Scientist: The target is a bacterial transcriptional regulator of the TetR family: MGLREEKKAKTKKRISDLATGLFIEKGFANVTVAEIAQKAEVSVPTLFNYFPTKESFVFDEETERERGFLDAVLNRKKGTSILDALLDHGLKSSAFKPEYLNNSGSFRELVQSTPELSAYERQLSMRYEKSLADVLQKEASKKLQRAQAEAIARFLLDAFYRAIDSSNPKATLVSLFKLIKEGWDE

The starting nanobody, numbered sequentially rather than by an antibody scheme, is: QWQLVESGGGLVQAGGSLRLSCTASGFTLSDAYVGWYRQTAGNEREWVAFIADEGTTDYADSVKGRFTISRDNAKNTVYLQMNSLKPEDTAVYYCAAIVFLGLPFRAFKQYWGQGTPVTVSS

Modelled complex:
């Protein structure tokens, strides 16, 4: 990555952290885009180049996260199944680091207490389901019907969220991936 | 083990000044977004002031021009300088620190102090 792209990424992250901090401190409704622009010392048009909506400040790396799980499938080692590649990607995620697991509740509280952010997160989840389903259909060795690909994608994305909320996140994620790998029949 | 400790509260006459301190142990405030809040009996906690890790500040309208938030990273401490105090400023003052843990999951830690009481007499 070139120096210009690195500077843009650092600026984007700093603006996202600033805006999110203001939302946590003052409340989402009490912070305007104009206020964020002023405090970040950038123009409002510049902000919209980074963040198309007010909600998007909170979900700064939404595209990078999507790219991450799609690339885990597309760039998997020869002989590695799609499920094993996604499981490995998930287990290596920073979300499973102890510092995140013990202290991630504040982000969830912010999003769940703010209707606009909850709605935005639901739209992101739908986007991720569609893109993961696309890759599953493309990469599966046996043909998948669209409904099957979407169901598998939904289950896998949901498994990650359930594992993070569980008392034993890594073991839960492995268990949920094993469930879909083996198929449930009682 | 982490801890945030407020100090500098007390009794002061109207028009006077106090400086509150918020000192962290077990984690670094230099990367934190720090806010001050206050609470009176029977009321919700009210935001007072905010300082970002890079120094951007903001204040509630009720204290703007009278209160100044600042940071001393060498002492791992954030200050709230409270001038021209009014009886309405009487409250328990809390500091809170937010440390962003980064991506791919949007996560942060939020730390709260125990509070320091401030009483402004007429």
């Amino acid at each position: 990555m070139g120096l210009r792209e690195e500077k843009k990424a650092k600026t984007k992250k700093r603006i996202s952290d600033l805006a999110t901090g203001l939302f946590i401190e003052k409340g989402f409704a009490n912070v305007t885009v104009a206020e964020i622009a002023q405090k970040a010392e950038v123009s409002v048009p510049t902000l919209f180049n980074y963040f198309p909506t007010k909600e998007s400040f909170v979900f700064d790396e939404e595209t990078e996260r999507e790219r991450g799980f799609l690339d885990a499938v597309l760039n998997r080692k020869k002989g590695t199944s799609i499920l094993d590649a996604l499981l490995d990607h998930g287990l290596k995620s920073s979300a499973f680091k102890p510092e995140y697991l013990n202290n991630s509740g504040s982000f969830r509280e912010l999003v769940q207490s703010t209707p606009e952010l909850s709605a935005y997160e639901r739209q992101l989840s739908m986007r991720y389901e569609k893109s993961l389903a696309d890759v599953l259909q493309k990469e599966a060795s046996k043909k998948l019907q669209r409904a099957q690909a979407e169901a598998i994608a939904r289950f896998l994305l949901d498994a990650f969220y359930r594992a993070i909320d569980s008392s034993n996140p890594k073991a839960t994620l492995v268990s949920l991936f094993k469930l879909i790998k083996e198929g449930w029949d009682e | 083990q982490w801890q945030l400790v407020e100090s500098g509260g007390g009794l002061v006459q109207a028009g006077g000044s106090l400086r509150l301190s918020c000192t962290a142990s077990g984690f670094t405030l230099s990367d934190a977004y720090v806010g001050w809040y206050r609470q009176t009996a029977g009321n919700e906690r009210e935001w007072v002031a905010f300082i970002a890790d890079e120094g951007t500040t903001d204040y509630a309208d009720s204290v703007k021009g009278r209160f100044t938030i600042s940071r001393d990273n060498a002492k791992n401490t954030v200050y709230l300088q409270m001038n021209s105090l009014k009886p309405e400023d009487t409250a328990v003052y809390y500091c809170a620190a937010i440390v962003f843990l980064g991506l791919p999951f949007r996560a942060f830690k939020q730390y709260w102090g125990q509070g320091t009481p401030v009483t402004v007499s007429s």

Colleague: All the structures and binding effects we discuss are computed predictions, not laboratory measurements.

Scientist: What does p.Leu103Gly do in the binder's CDR3?

Colleague: It is computed to be favorable and becomes the baseline. Leu103 rests against target Glu61 and hydrogen-bonds through its backbone to target Ser94, whereas glycine only grazes them. Elsewhere, binder Phe100 gains contact with target Gly21, and binder Leu101 and Ala107 with target Asn103. Glycine's flexibility may let its neighbors settle closer.

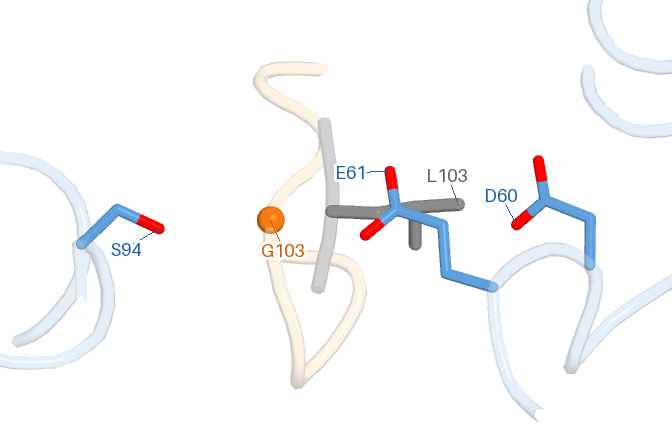
The p.Leu103Gly site, with the old side chain gray, the new residue orange, and target Asp60, Glu61 and Ser94 blue. In every panel, a dashed line is a polar contact in that particular model; the text follows the consensus of the predictions, so the two can differ.

Scientist: And p.Thr56Trp, in CDR2?

Colleague: That design ranks far lower, so threonine stays. Thr56 lies against target Lys39, but with tryptophan the binder cannot be placed reliably. The large indole ring may simply lack room.

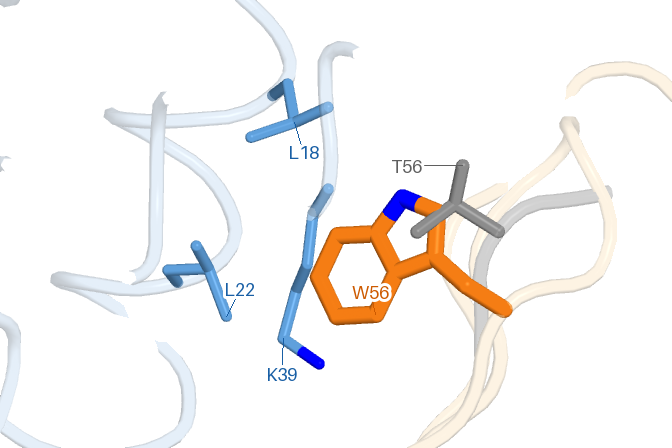
The p.Thr56Trp swap beside target Leu18, Leu22 and Lys39.

Scientist: How does p.Gly103Asn fare in CDR3?

Colleague: The modelled interface deteriorates sharply, and glycine is kept. Its light touch on target Glu61 and Ser94 gives way to an uncertain binding arrangement. Glycine outranks both leucine and asparagine, suggesting that this part of the loop benefits from smallness or backbone freedom.

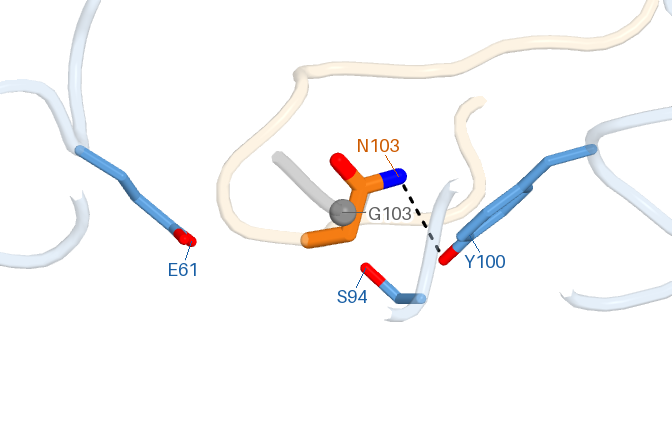
The p.Gly103Asn swap with target Glu61, Ser94 and Tyr100.

Scientist: What about p.Arg106Tyr, further along that loop?

Colleague: It is computed to be strongly unfavorable and is dropped. Arg106 forms salt bridges with target Asp17 and Asp60, hydrogen-bonds to target Ser16, Thr20 and the Val58 backbone, and leans on target Phe107. The tyrosine design has no dependable placement, plausibly because a rigid, neutral ring cannot replace a positive charge between two acids.

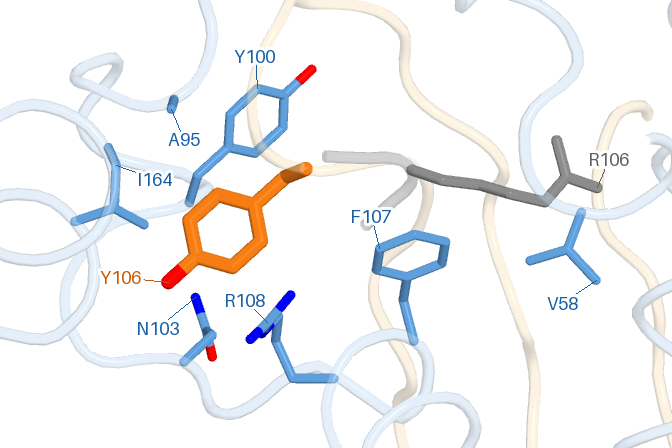
The p.Arg106Tyr swap among target residues including Val58, Tyr100, Phe107 and Ile164.

Scientist: Suppose CDR3 takes p.Phe108Tyr and p.Lys109Arg together?

Colleague: The pair ranks lower, leaving the baseline unchanged. Binder Phe108 sits against target Ile24, Ser106 and Phe107, and binder Lys109 against target Asn103. The new contacts are too uncertain to read. An added hydroxyl could be costly in a largely nonpolar spot, but this design alone cannot separate the two swaps.

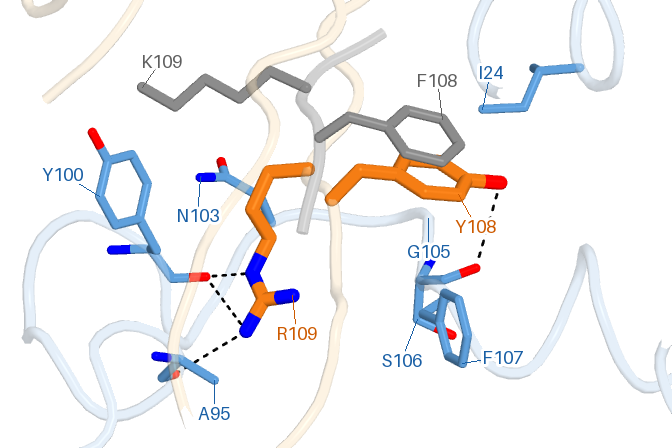
The p.Phe108Tyr and p.Lys109Arg swaps with target residues including Ile24, Asn103, Ser106 and Phe107.

Scientist: What happens in CDR1 with p.Tyr33Asn?

Colleague: The modelled interface deteriorates, so tyrosine remains. Its ring covers target Asp17 and Leu18, while asparagine leaves the binder's position unresolved. A short polar side chain probably offers the leucine too little nonpolar surface.

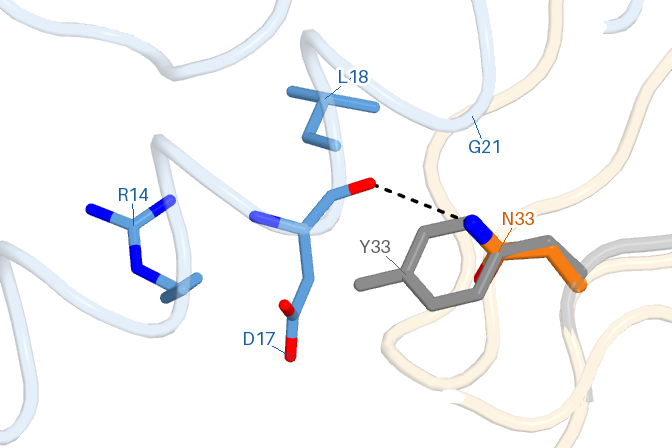
The p.Tyr33Asn swap near target Arg14, Asp17, Leu18 and Gly21.

Scientist: How does p.Arg106Lys in CDR3 compare with the baseline?

Colleague: It ranks higher and is carried forward. Lysine keeps the salt bridges to target Asp17 and Asp60 and a hydrogen bond to target Ser16, and still lies along target Thr20, Val58 and Phe107. Arginine's hydrogen bonds to target Thr20 and the target backbone disappear, as does the contact of binder Phe108 with target Phe107. The charge seems to matter more than those bonds. Lysine's smaller tip may fit more easily, though the contacts alone do not explain the gain.

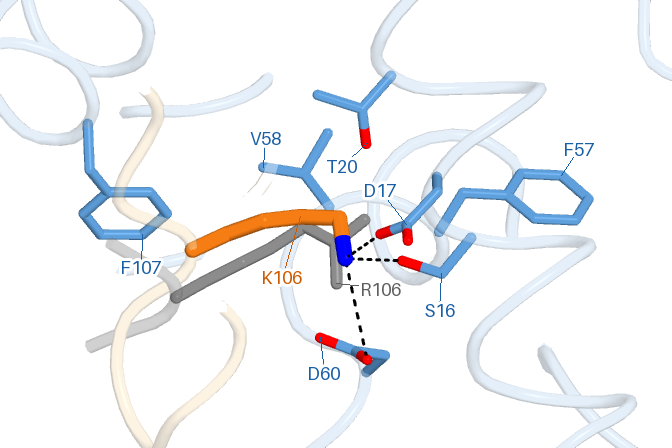
The p.Arg106Lys swap among target residues including Ser16, Asp17, Thr20 and Asp60.

Scientist: And p.Asp58Pro in CDR2, combined with p.Phe108Pro in CDR3?

Colleague: Together they are computed to be highly unfavorable, and neither is kept. Binder Asp58 pairs with target Lys26 and Lys39, despite the like charge of target Glu35 nearby. Binder Phe108 contacts target Ile24 and Ser106, with a backbone hydrogen bond to the latter. No trustworthy complex emerges with the prolines. They remove a charge and an aromatic ring while constraining the backbone, so either or both could be responsible.

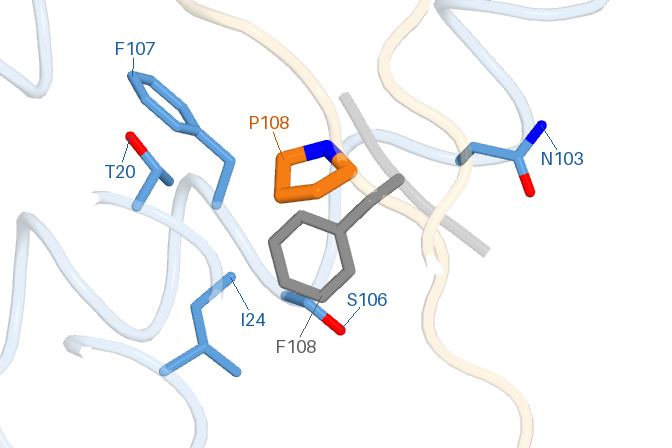
The p.Phe108Pro swap with target Thr20, Ile24, Asn103, Ser106 and Phe107.

Scientist: What comes of p.Ala107Tyr in CDR3?

Colleague: The modelled interface improves, giving a new baseline. Alanine scarcely reaches the target, whereas tyrosine nestles against target Tyr100, Ser104 and Phe107. Binder Pro104 also gains contact with target Ser94, although binder Phe105 and Lys106 give up some packing. Filling space beside two aromatic rings probably outweighs those losses.

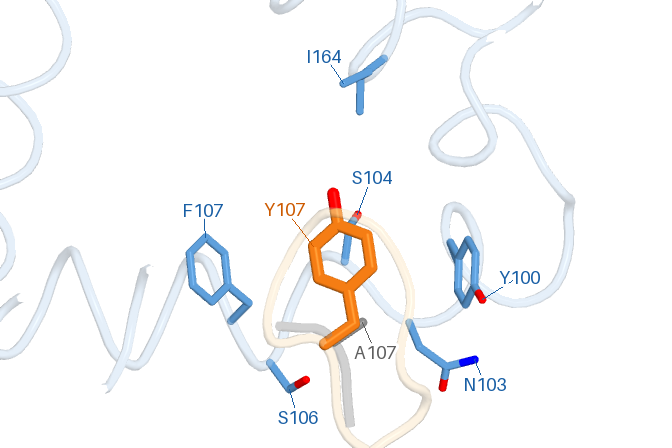
The p.Ala107Tyr swap with target residues including Tyr100, Ser104 and Phe107.

Scientist: Staying in CDR3, what about p.Phe100Lys?

Colleague: This design ranks much lower and is set aside. Phe100 spreads across Asp17, Thr20 and Gly21 on a target helix, while the lysine design has no reliable docking. Although lysine might pair with that aspartate, a flat ring seems better suited to the shallow surface that a helical glycine leaves.

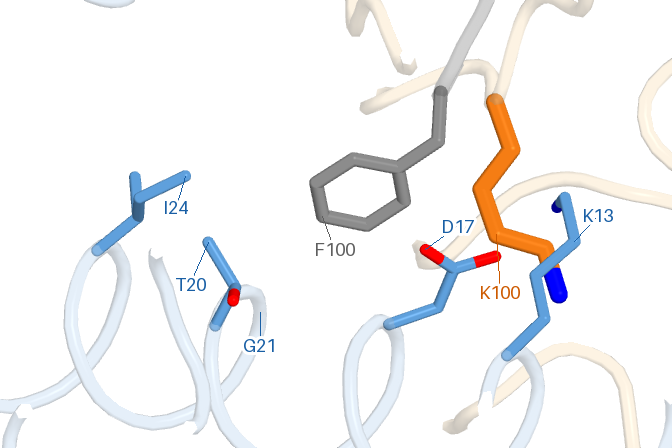
The p.Phe100Lys variant laid onto the earlier design's pose, with target Lys13, Asp17, Thr20, Gly21 and Ile24.

Scientist: And p.Tyr107Asp in the same loop?

Colleague: It is computed to be very unfavorable, so tyrosine stays. The packing against target Tyr100, Ser104 and Phe107 is replaced by an arrangement too uncertain to interpret. Since even alanine allows a defined complex, the trouble may go beyond lost bulk to the cost of burying a charge beside aromatic rings.

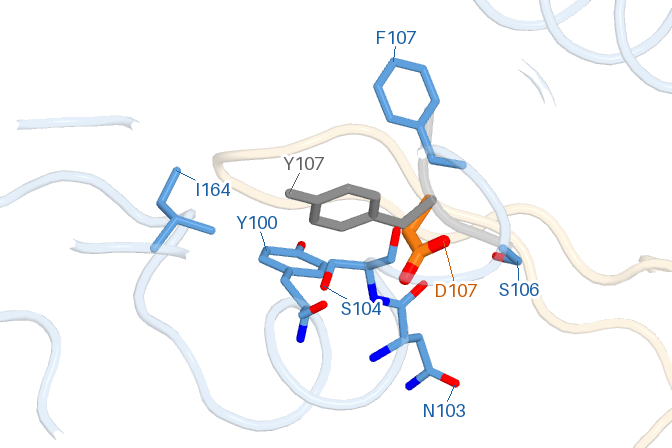
The p.Tyr107Asp variant laid onto the earlier design's pose, with target residues including Tyr100, Ser104 and Phe107.

Scientist: What does the CDR3 swap p.Lys109Arg do by itself?

Colleague: The ranking is essentially unchanged, and the baseline keeps lysine. Both side chains touch target Asn103, and arginine adds a hydrogen bond to it without evident benefit. This points toward p.Phe108Tyr as the liability in the earlier pair, although the baseline has changed since then.

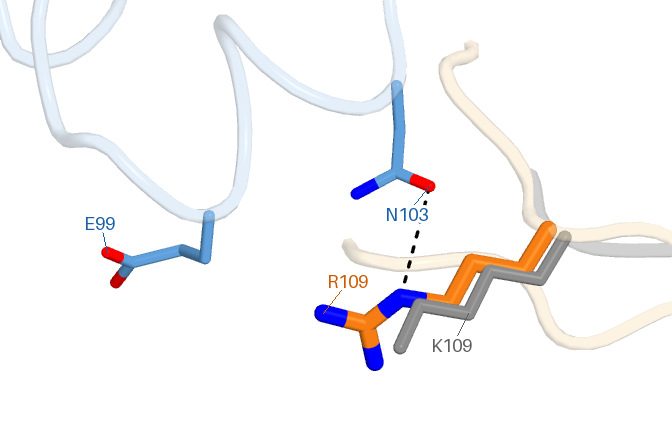
The p.Lys109Arg swap beside target Glu99 and Asn103.

Scientist: How about p.Ala52Ile in CDR2?

Colleague: It is computed to be about neutral and is not adopted. Alanine just brushes target Leu18, while isoleucine presses against both it and target Asp17. However, binder Tyr33 loses those same partners and meets target Gly21 instead, and binder Phe50 trades target Glu25 for Lys39. The extra bulk appears mainly to redistribute packing.

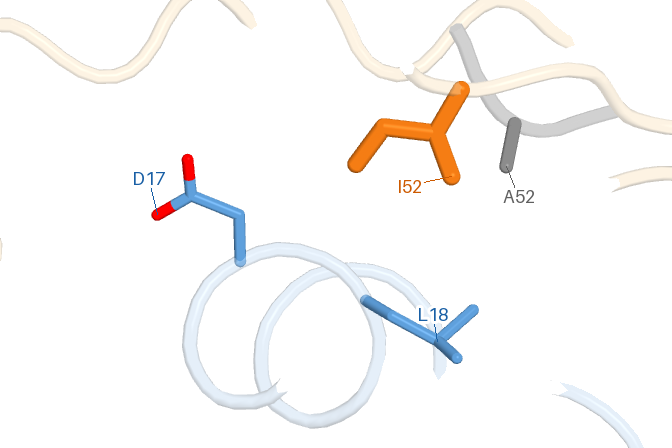
The p.Ala52Ile swap beside target Asp17 and Leu18.

Scientist: Back in CDR3, what follows from p.Lys106Ile?

Colleague: The modelled interface deteriorates greatly, and lysine is retained. Isoleucine touches target Ser16, Thr20, Val58 and Asp60, but lacks lysine's hydrogen bond to that serine and its salt bridges to target Asp17 and Asp60. Despite some new contacts elsewhere in the loop, binder Phe105 also loses target Ala95 and Phe160. Nonpolar packing apparently cannot make up for leaving the acids without their partner.

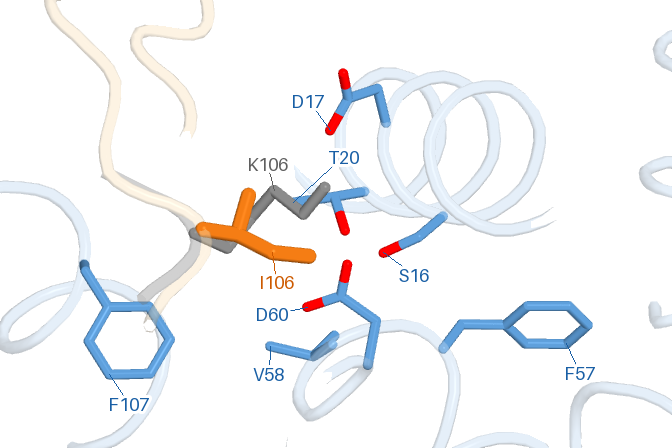
The p.Lys106Ile swap among target residues including Ser16, Asp17, Val58 and Asp60.

Scientist: And p.Lys106Pro at that position?

Colleague: It ranks far lower, so the baseline stands. The binder has no convincing placement with proline, which cannot supply lysine's salt bridges and may also distort the loop. Tyrosine, isoleucine and proline all lack the positive charge that arginine and lysine share, which is the simplest reading of this position.

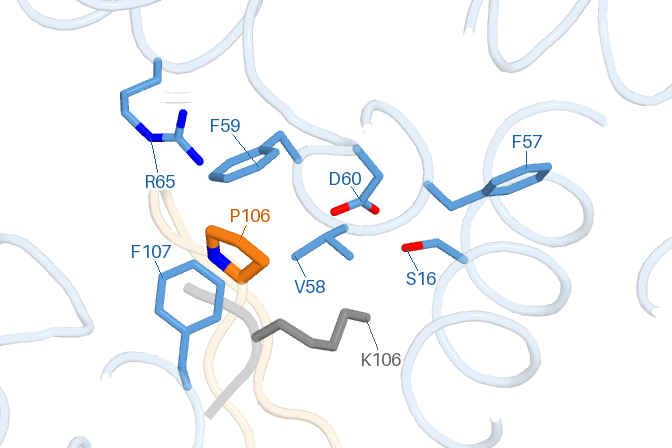
The p.Lys106Pro swap among target residues including Ser16, Val58, Asp60 and Phe107.

Scientist: What about p.Val34Ala in CDR1 together with p.Ala52Gly in CDR2?

Colleague: The combination is computed to be favorable and becomes the baseline. Binder residue 34 only skims target Glu25 before and after, and residue 52 loses its faint contact with target Leu18. The gains lie nearby: binder Glu54 packs and forms a salt bridge with target Arg14, and the backbone of binder Thr57 hydrogen-bonds to target Lys39. Binder Tyr37 loses a hydrogen bond to target Glu25. Smaller residues may let CDR2 shift toward the target, but neither swap can be credited alone.

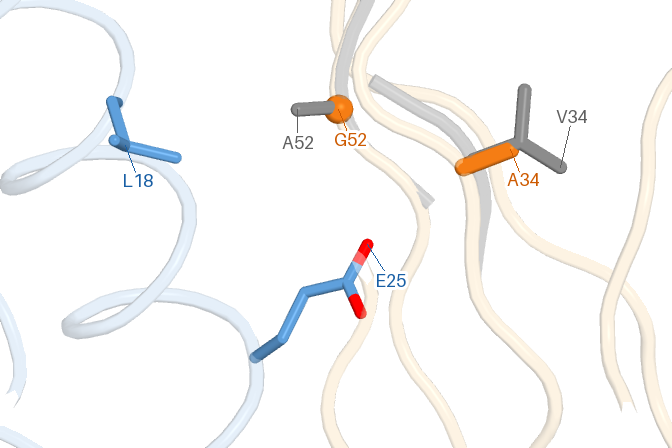
The p.Val34Ala and p.Ala52Gly swaps with target Leu18 and Glu25.

Scientist: Which design ranks highest overall?

Colleague: The one carrying p.Val34Ala, p.Ala52Gly, p.Leu103Gly, p.Arg106Lys and p.Ala107Tyr. It ranks far higher than the start, and its interface is predicted with confidence.

Its sequence is: QWQLVESGGGLVQAGGSLRLSCTASGFTLSDAYAGWYRQTAGNEREWVAFIGDEGTTDYADSVKGRFTISRDNAKNTVYLQMNSLKPEDTAVYYCAAIVFLGGPFKYFKQYWGQGTPVTVSS

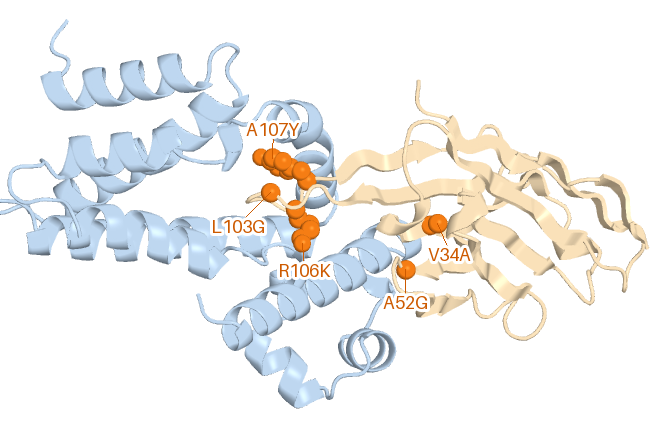
The whole final complex, with the target pale blue, the binder pale orange, and side chains that differ from the start as orange spheres.

Scientist: So what does this target want from a binder?

Colleague: The predictions favor a CDR3 with a positive charge surrounded by aromatic rings. At binder position 106, lysine is the best of the residues tried, bridging target Asp17 and Asp60. Binder Phe100 covers the target helix around Thr20 and Gly21, and binder Phe105 reaches target Phe160, Tyr161 and Ile164. Binder Tyr107 meets target Tyr100 and Phe107, while binder Phe108 meets target Ile24 and Leu110. Glycine is preferred at binder position 103.

Outside that loop, the favored design lays binder Tyr33 and Phe50 over target Leu18, and framework Tyr37 and Trp47 against target Glu25. Binder Glu54 pairs with target Arg14, and binder Asp58 with target Lys26 and Lys39. Small residues at binder positions 34 and 52 are favored as a pair.

On the binder, the predictions argue against losing the charge at 106, replacing the rings at 33, 100 or 107 with the polar or charged residues tried, and introducing tryptophan at 56, asparagine at 103 or prolines at 58 and 108 together. Tyrosine at 108 is also suspect. An added contact is not enough by itself, since what a swap does to its neighbors can matter as much.